Redesigning a minibinder for a Hymenobacter helix-turn-helix regulator

The target was a helix-turn-helix transcriptional regulator from Hymenobacter, possibly just one domain of it: MLYIKHMVCARGIRVVRQELEGLGLQVLDVRLGAATVAGPAEAVDWPRVRAALEAARFALLETWHQTLVERVSGAVNRRLRQPGEVLRHRAFGAAVAQELGLSYPQLSAAFARLGTGQTLAGFLLGERLAYAQELLASSDLGVGLIARRLGYSSLAHFSGQFRRLTRCSPSTYRRLQQAEVGLD

The starting binder had 66 residues: QKLSEEELEKIAKIFSELYNEVKDLDSDEARKKMWKKLKKNKDKLSEDAYKILVREFLDFYIHDFA

Computed backbone of the complex, before any changes:
């Protein structure tokens, strides 16, 4: 998993995918702040990857920063996928921090020291929306049920936040993604 | 947007105080207190440090609106 500074919108996701594929990497996934490539880490030409990302005005996180982000991402993804646990966003963030042995302000401070320009809350939102996109593309769960599962108190708030960050509504996203898969 | 260790620690302290002041408040009261704290600290921080603090506050507050 590569953690990438300044990849904070859908355009950035597309550019990063293009850069990594242009280097010959098999890109498995790209989402806000992260990319997954196939193969062992030692097979990757890290200096070349770093140079390409920097030329496109992104940045690869240092290895020890990546460890913190990996621990947070792992905790977030596990909790989002637990069927019996639905926490409002403030309580969700506190639970993620507690799993890492930190208070929420302590984890927030550690995230600020990364120097990425992304806040902890912004990172949690990005992970939440990536899971929402996955559910929209791969299931028939109602948009309202998805919103509730992700800790939103109303569909309107979920839809608004989704649109602000992804540039389309949840329903439109589902229709386009499932139509595209059906054409294959 | 590299900040000194002193600025990073100051931001962390302000956010920690704000978090503890608002964690048990409803969203409207939390929002008002967060903005009051931000205004109080605006002149005490560099422009870059203040922007980071405002962004943490907005991201924290926006996510709690759900």
């Amino acid at each position: 998993m590569l953690y990438i500074k300044h990849m904070v919108c859908a355009r950035g996701i597309r550019v990063v995918r293009q850069e990594l594929e242009g280097l010959g990497l098999q890109v498995l996934d790209v989402r806000l702040g992260a990319a997954t490539v196939a193969g062992p880490a030692e097979a990757v030409d890290w200096p070349r990857v770093r140079a390409a990302l920097e030329a496109a005005r992104f940045a690869l996180l240092e290895t020890w920063h990546q460890t913190l982000v990996e621990r947070v991402s792992g905790a977030v993804n596990r909790r989002l996928r637990q069927p019996g646990e639905v926490l409002r966003h403030r309580a969700f963030g506190a639970a993620v921090a507690q799993e890492l042995g930190l208070s929420y302000p302590q984890l927030s401070a550690a995230f600020a020291r990364l120097g990425t320009g992304q806040t902890l809350a912004g990172f949690l939102l990005g992970e939440r929306l990536a899971y929402a996109q996955e559910l929209l593309a791969s299931s028939d769960l109602g948009v309202g049920l998805i919103a509730r599962r992700l800790g939103y108190s109303s569909l309107a708030h979920f839809s608004g936040q989704f649109r602000r960050l992804t540039r389309c509504s949840p329903s439109t996203y589902r229709r386009l993604q499932q139509a595209e898969v059906g054409l294959d | 947007q590299k900040l000194s260790e002193e600025e990073l620690e100051k931001i962390a302290k302000i956010f920690s105080e704000l978090y503890n002041e608002v964690k048990d408040l409803d969203s409207d009261e939390a929002r008002k207190k967060m903005w009051k704290k931000l205004k109080k600290n605006k002149d005490k921080l560099s422009e870059d440090a203040y922007k980071i603090l405002v962004r943490e506050f907005l991201d924290f507050y926006i996510h709690d609106f759900a």

The site was a mostly helical surface. Binder helix 1 lay along the target's Y104, P105, S108, A112 and R113, while helix 3 ran past its T119, A121, L125, H89 and R90, with the binder's tail reaching S153 and H157. Below, positions up to 66 belong to the binder and higher ones to the target. All structures and binding outcomes here were computed, and none was measured in an assay.

1. E56H and F65H, both in binder helix 3, were expected to lower affinity for the target. E56 had hydrogen-bonded to the target's S108 and rested against T119, while F65 had bonded through its backbone to H157. The candidate could not be placed reliably, so the histidines' contacts and shares of the blame were unknown. The starting design remained the current lead.

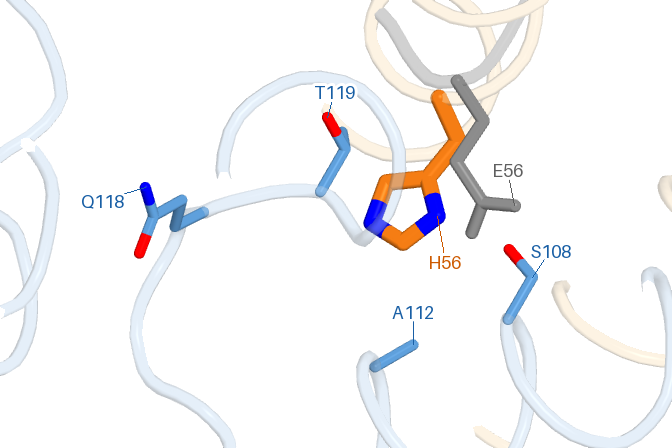
E56H near the target's S108, A112, Q118 and T119, with the old side chain gray, the new one orange and target residues blue. The close-ups each come from a single predicted structure, whose polar contacts are dashed; the text follows the consensus of the predictions, so the two can differ.

2. R55K on the binder left predicted binding about flat against the current lead. Lysine kept the positive charge and leaned on the target's T119 as arginine had. Elsewhere, F65 gained contact with R90, D59 left A121, and E56 lost its hydrogen bond to S108, suggesting that this bond was dispensable. The mutation was not kept here.

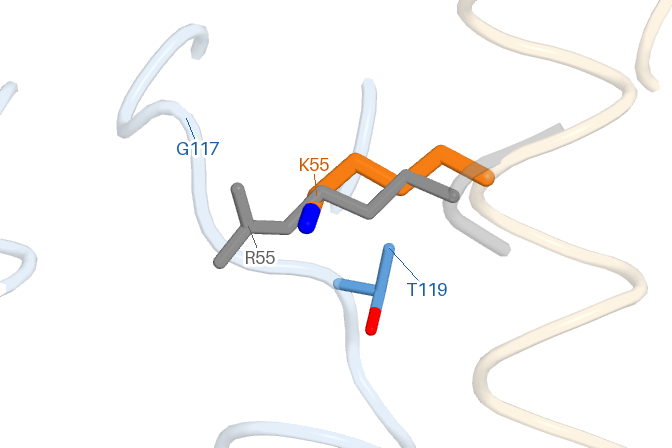
R55K beside the target's G117 and T119.

3. With E9L and F65V introduced, binding was predicted to weaken. E9, in helix 1, had only grazed the target's R113, and F65 had made its backbone bond to H157. Leucine removed a negative charge near an arginine, and valine is a poor helix former. Either might have mattered, but no dependable pose emerged to tell, and both were dropped.

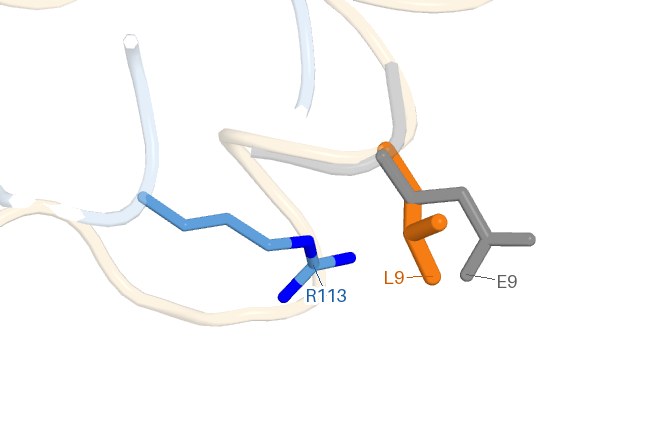
E9L, laid onto the earlier design's pose, near the target's R113.

4. Binding with L25F, R55V, E56S and D59N was predicted to worsen. L25, in a loop, had just brushed the target's R90. The other three had all touched T119 from helix 3, with D59 hydrogen-bonding to it. Changing that whole cluster may have loosened the helix's hold, though the pose was too uncertain to single out a cause. None was retained.

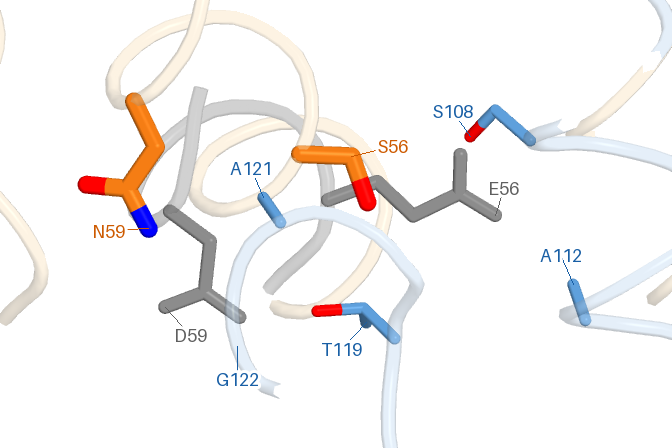
E56S and D59N with the target's S108, A112, T119, A121 and G122.

5. L8Y and D59L were expected to reduce affinity. L8 had sat against the target's A112 and R113, and D59 against A121. Tyrosine needs more room than leucine, and a leucine side chain cannot make aspartate's hydrogen bond to T119. Both were plausible costs, but the mutations came together and their placement was unresolved, so the pair was set aside.

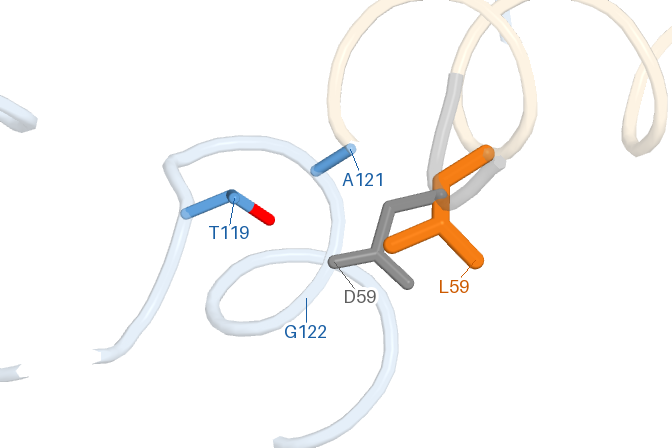
D59L beside the target's T119, A121 and G122.

6. A66S, at the binder's tip, left computed binding roughly level. Alanine's backbone bond to the target's S153 gave way to serine lying against H157, and binder H63 lost both its packing and its hydrogen bond with A121. The tail seemed able to rearrange at little cost, and the current lead stayed in place.

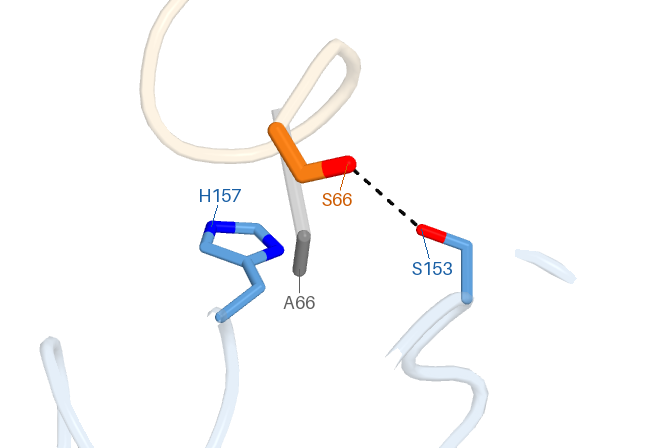
A66S near the target's S153 and H157, with the old binder laid onto the new pose.

7. When Y19H, V22P, L25G and F65L were introduced, predicted binding weakened. Y19 had covered the target's Y104 and P105, V22 and F65 had made backbone bonds to R90 and H157 respectively, and L25 had skimmed R90. A smaller ring, a helix-breaking proline and a flexible glycine were all possible liabilities. With no trustworthy pose to separate the effects, all four mutations were discarded.

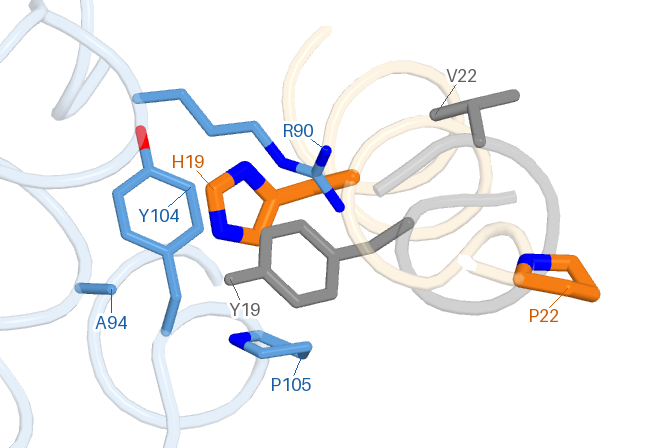
Y19H and V22P with the target's R90, A94, Y104 and P105.

8. Binding with E56L alone was predicted to worsen. Leucine could not reproduce glutamate's hydrogen bond to the target's S108, yet candidate 2 had lost that bond without apparent harm. The model gave no reliable placement, so the contacts left the decline unexplained. The current lead kept E56.

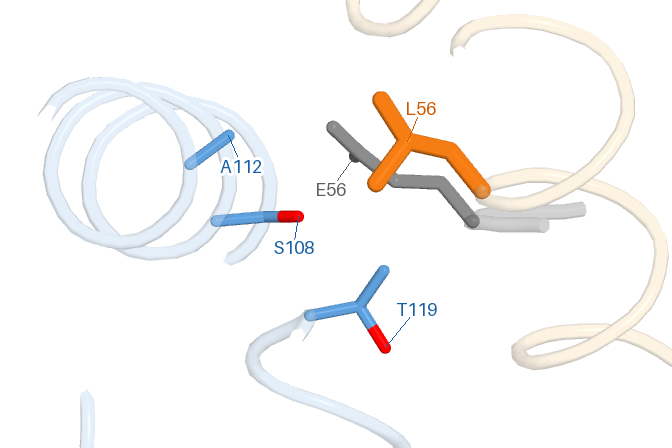
E56L facing the target's S108, A112 and T119.

9. H63M, in binder helix 3, was expected to leave affinity about intact. Histidine had touched the target's H89, A121 and L125, with hydrogen bonds to the first two, whereas methionine made no lasting contact. That so much could vanish without a predicted penalty suggested histidine was contributing little here. Methionine was not adopted.

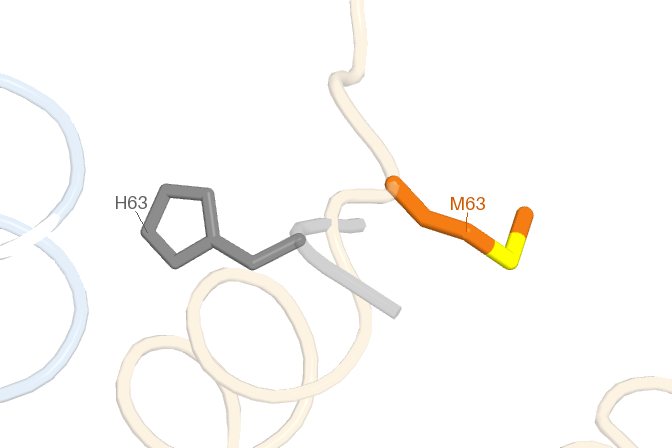
H63M, with the old binder laid onto the new pose and no target residue close enough to draw.

10. L8H in helix 1 sent predicted binding sharply up. Leucine had touched the target's A112 and R113, while histidine touched only R113. Farther off, D59 gained packing with T119, H63 with L124 and F65 with R90, while F15 left S108, D59 left A121 and H63 lost its bond to the A121 backbone. A compact polar ring may have suited the neighboring arginine, though these exchanges hardly explained so large a gain. This candidate became the current lead.

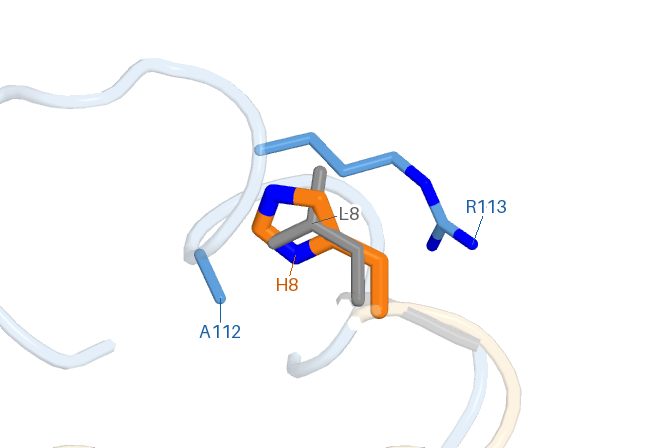
L8H against the target's A112 and R113.

11. With I52F and R55K introduced into helix 3, binding was predicted to improve. Isoleucine had made no consistent contact, but the longer phenylalanine reached the target's A112, G117 and T119, small residues that can leave room for a ring. K55 stayed on T119, and H8, F15 and D59 regained A112, S108 and A121 respectively. R55K had been neutral alone, which pointed toward F52, although that test used an earlier lead. Both were carried forward.

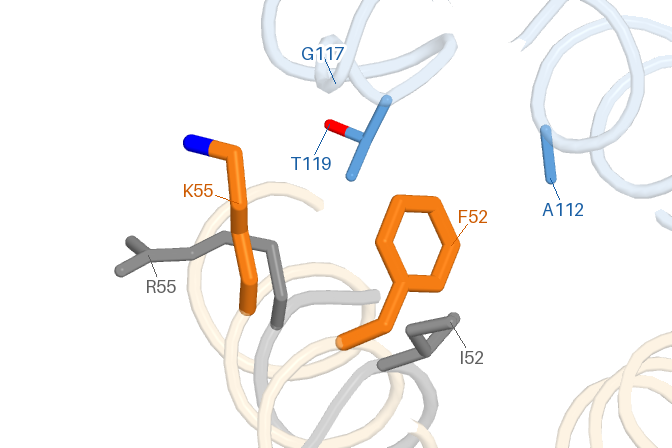
I52F and R55K with the target's A112, G117 and T119.

12. Binding with Y19R was predicted to worsen severely. This helix 1 tyrosine had nestled against the target's Y104 and P105, and aromatic rings pack well on both tyrosine and proline. The arginine candidate had no convincing pose. A flexible, charged chain probably could not replace that broad ring, a reading also compatible with candidate 7's smaller histidine. Y19 stayed.

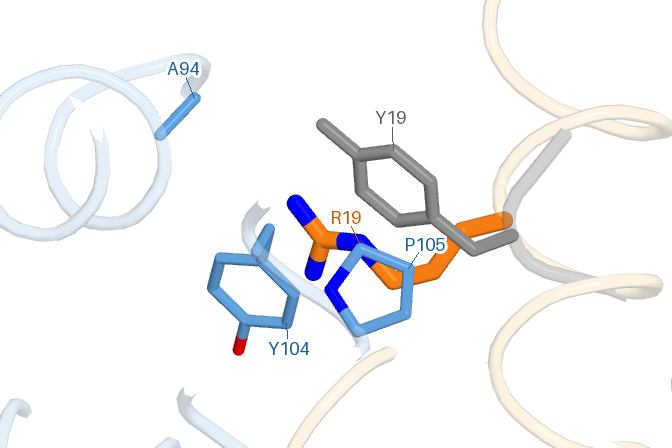
Y19R, laid onto the earlier design's pose, near the target's A94, Y104 and P105.

13. E9D was expected to leave affinity essentially unchanged. The shorter acid formed a salt bridge with the target's R113, which glutamate had scarcely reached. Ion pairs near solvent often repay little more than the cost of shedding water, which may be why this one added nothing evident. It was not kept.

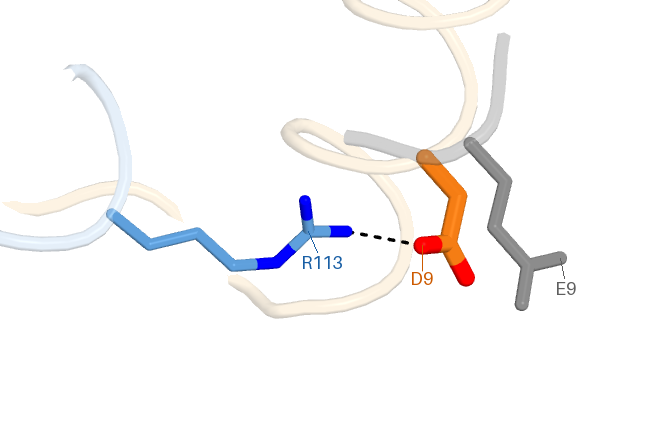
E9D beside the target's R113.

14. Q1S, H8K, I62E and A66S together sent predicted binding far down. I62 had been at the fringe of the target's L125, Q161 and R164, whereas E62 hydrogen-bonded to H157 and Q161 and formed a salt bridge with R164. However, K8 lost A112 and placed a positive charge against R113, S66 lost the tail's backbone bond, by then made to H157, and S1 merely brushed G115. Repulsion at position 8 was a reasonable but unisolated suspect. The set was rejected despite its new polar contacts.

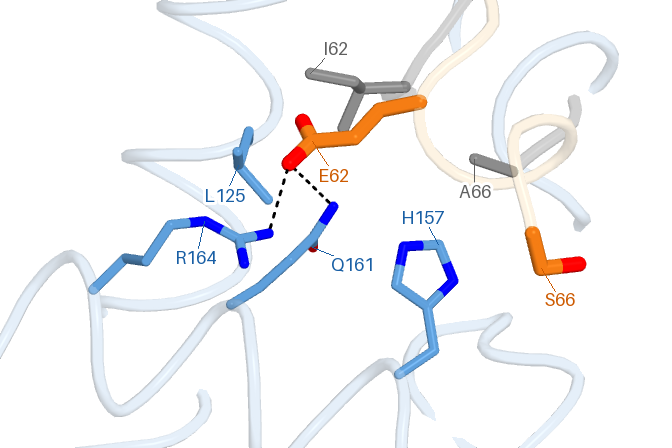
I62E and A66S with the target's L125, H157, Q161 and R164.

15. When S16A was introduced into helix 1, predicted binding stayed about the same. Alanine sat against the target's P105 as serine had, and binder I62 picked up contact with Q161. The hydroxyl appeared unnecessary beside proline's nonpolar ring. The current lead was unchanged.

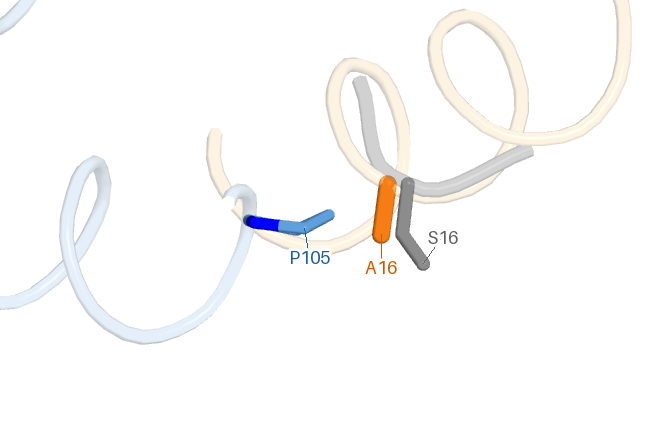
S16A against the target's P105.

16. Binding with S16A and A66S was predicted to hold. A16 again met the target's P105, while S66 kept the backbone bond to H157 and also packed against it. As in the separate tests, either small residue seemed acceptable at each position. Neither mutation was carried forward.

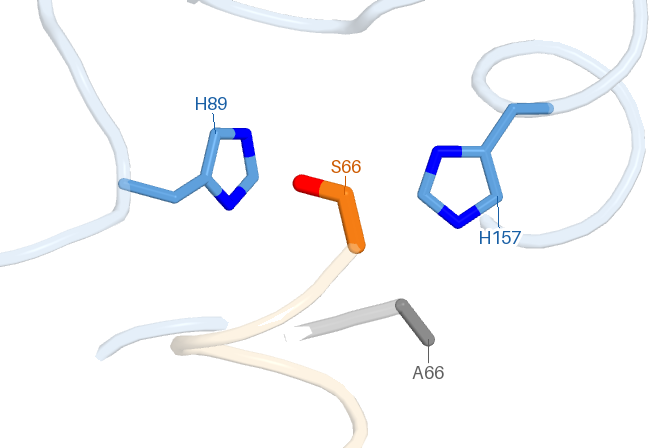
A66S near the target's H89 and H157.

17. E56L, I62M, H63L and D64H, all in helix 3, were expected to raise affinity. L63 gave up histidine's contacts with the target's H89, kept L124 and L125, and added Y104 and A121, a largely nonpolar patch well suited to leucine. M62 settled against L125 and made a backbone bond to Q161. L56 kept T119 without the bond to S108, and H64 stayed against R90. Better hydrophobic packing was a plausible cause, but no mutation could take sole credit. E56L had been unfavorable alone in the starting design, so its effect may have depended on its neighbors or been outweighed. All four were kept.

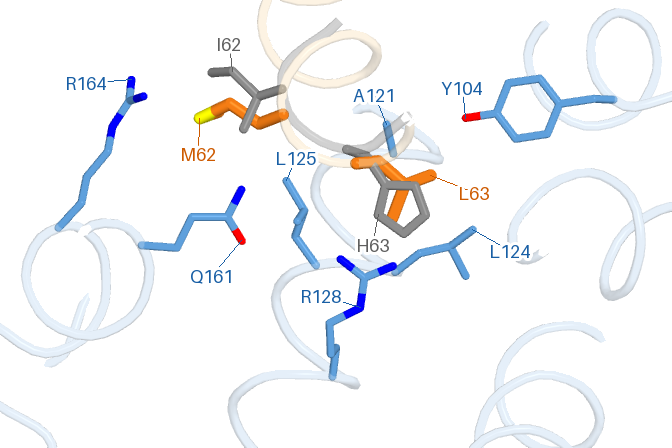
H63L and I62M with the target's Y104, A121, L124, L125, R128, Q161 and R164.

The best design overall was candidate 17, carrying L8H, I52F, R55K, E56L, I62M, H63L and D64H: QKLSEEEHEKIAKIFSELYNEVKDLDSDEARKKMWKKLKKNKDKLSEDAYKFLVKLFLDFYMLHFA

Its interface was modelled with confidence, and its predicted binding was far better than the starting design's.

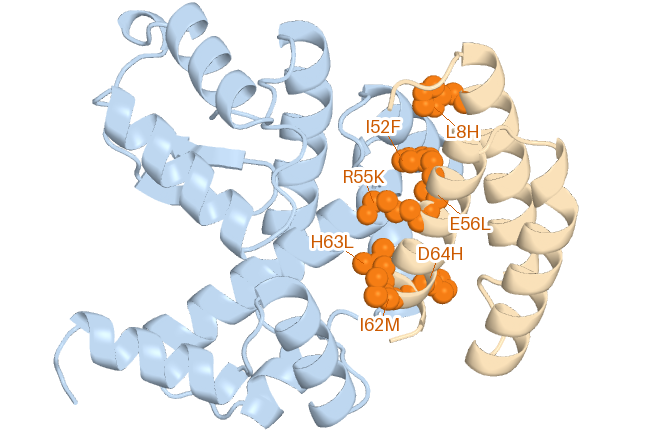
The final complex, with the target pale blue, the binder pale orange and side chains that differ from the start as orange spheres.

On binder helix 1, the predictions favored an aromatic ring at 19 against the target's Y104 and P105, and histidine at 8 beside A112 and R113. These were the clearest preferences, since single mutations tested both. A small residue sufficed at 16. F15 on the same Y104 patch and E5's salt bridge with R113 persisted but were never varied.

On helix 3, the favored design placed phenylalanine at 52 over the target's A112 and T119, a long basic residue at 55, and D59 hydrogen-bonded to T119. Nonpolar L56, F60, M62 and L63 then spanned T119, Y104, A121, L124 and L125, with H64 and F65 against R90. Support for these choices came mostly from grouped mutations.

The predictions argued against arginine at 19 and against leucine at 56 as a lone change to the starting design. More tentatively, they discouraged lysine or tyrosine at 8 and replacing D59 or F65. Extra salt bridges at the edges brought no evident predicted gain, while the improved designs tended to fit more closely against the target's nonpolar surfaces.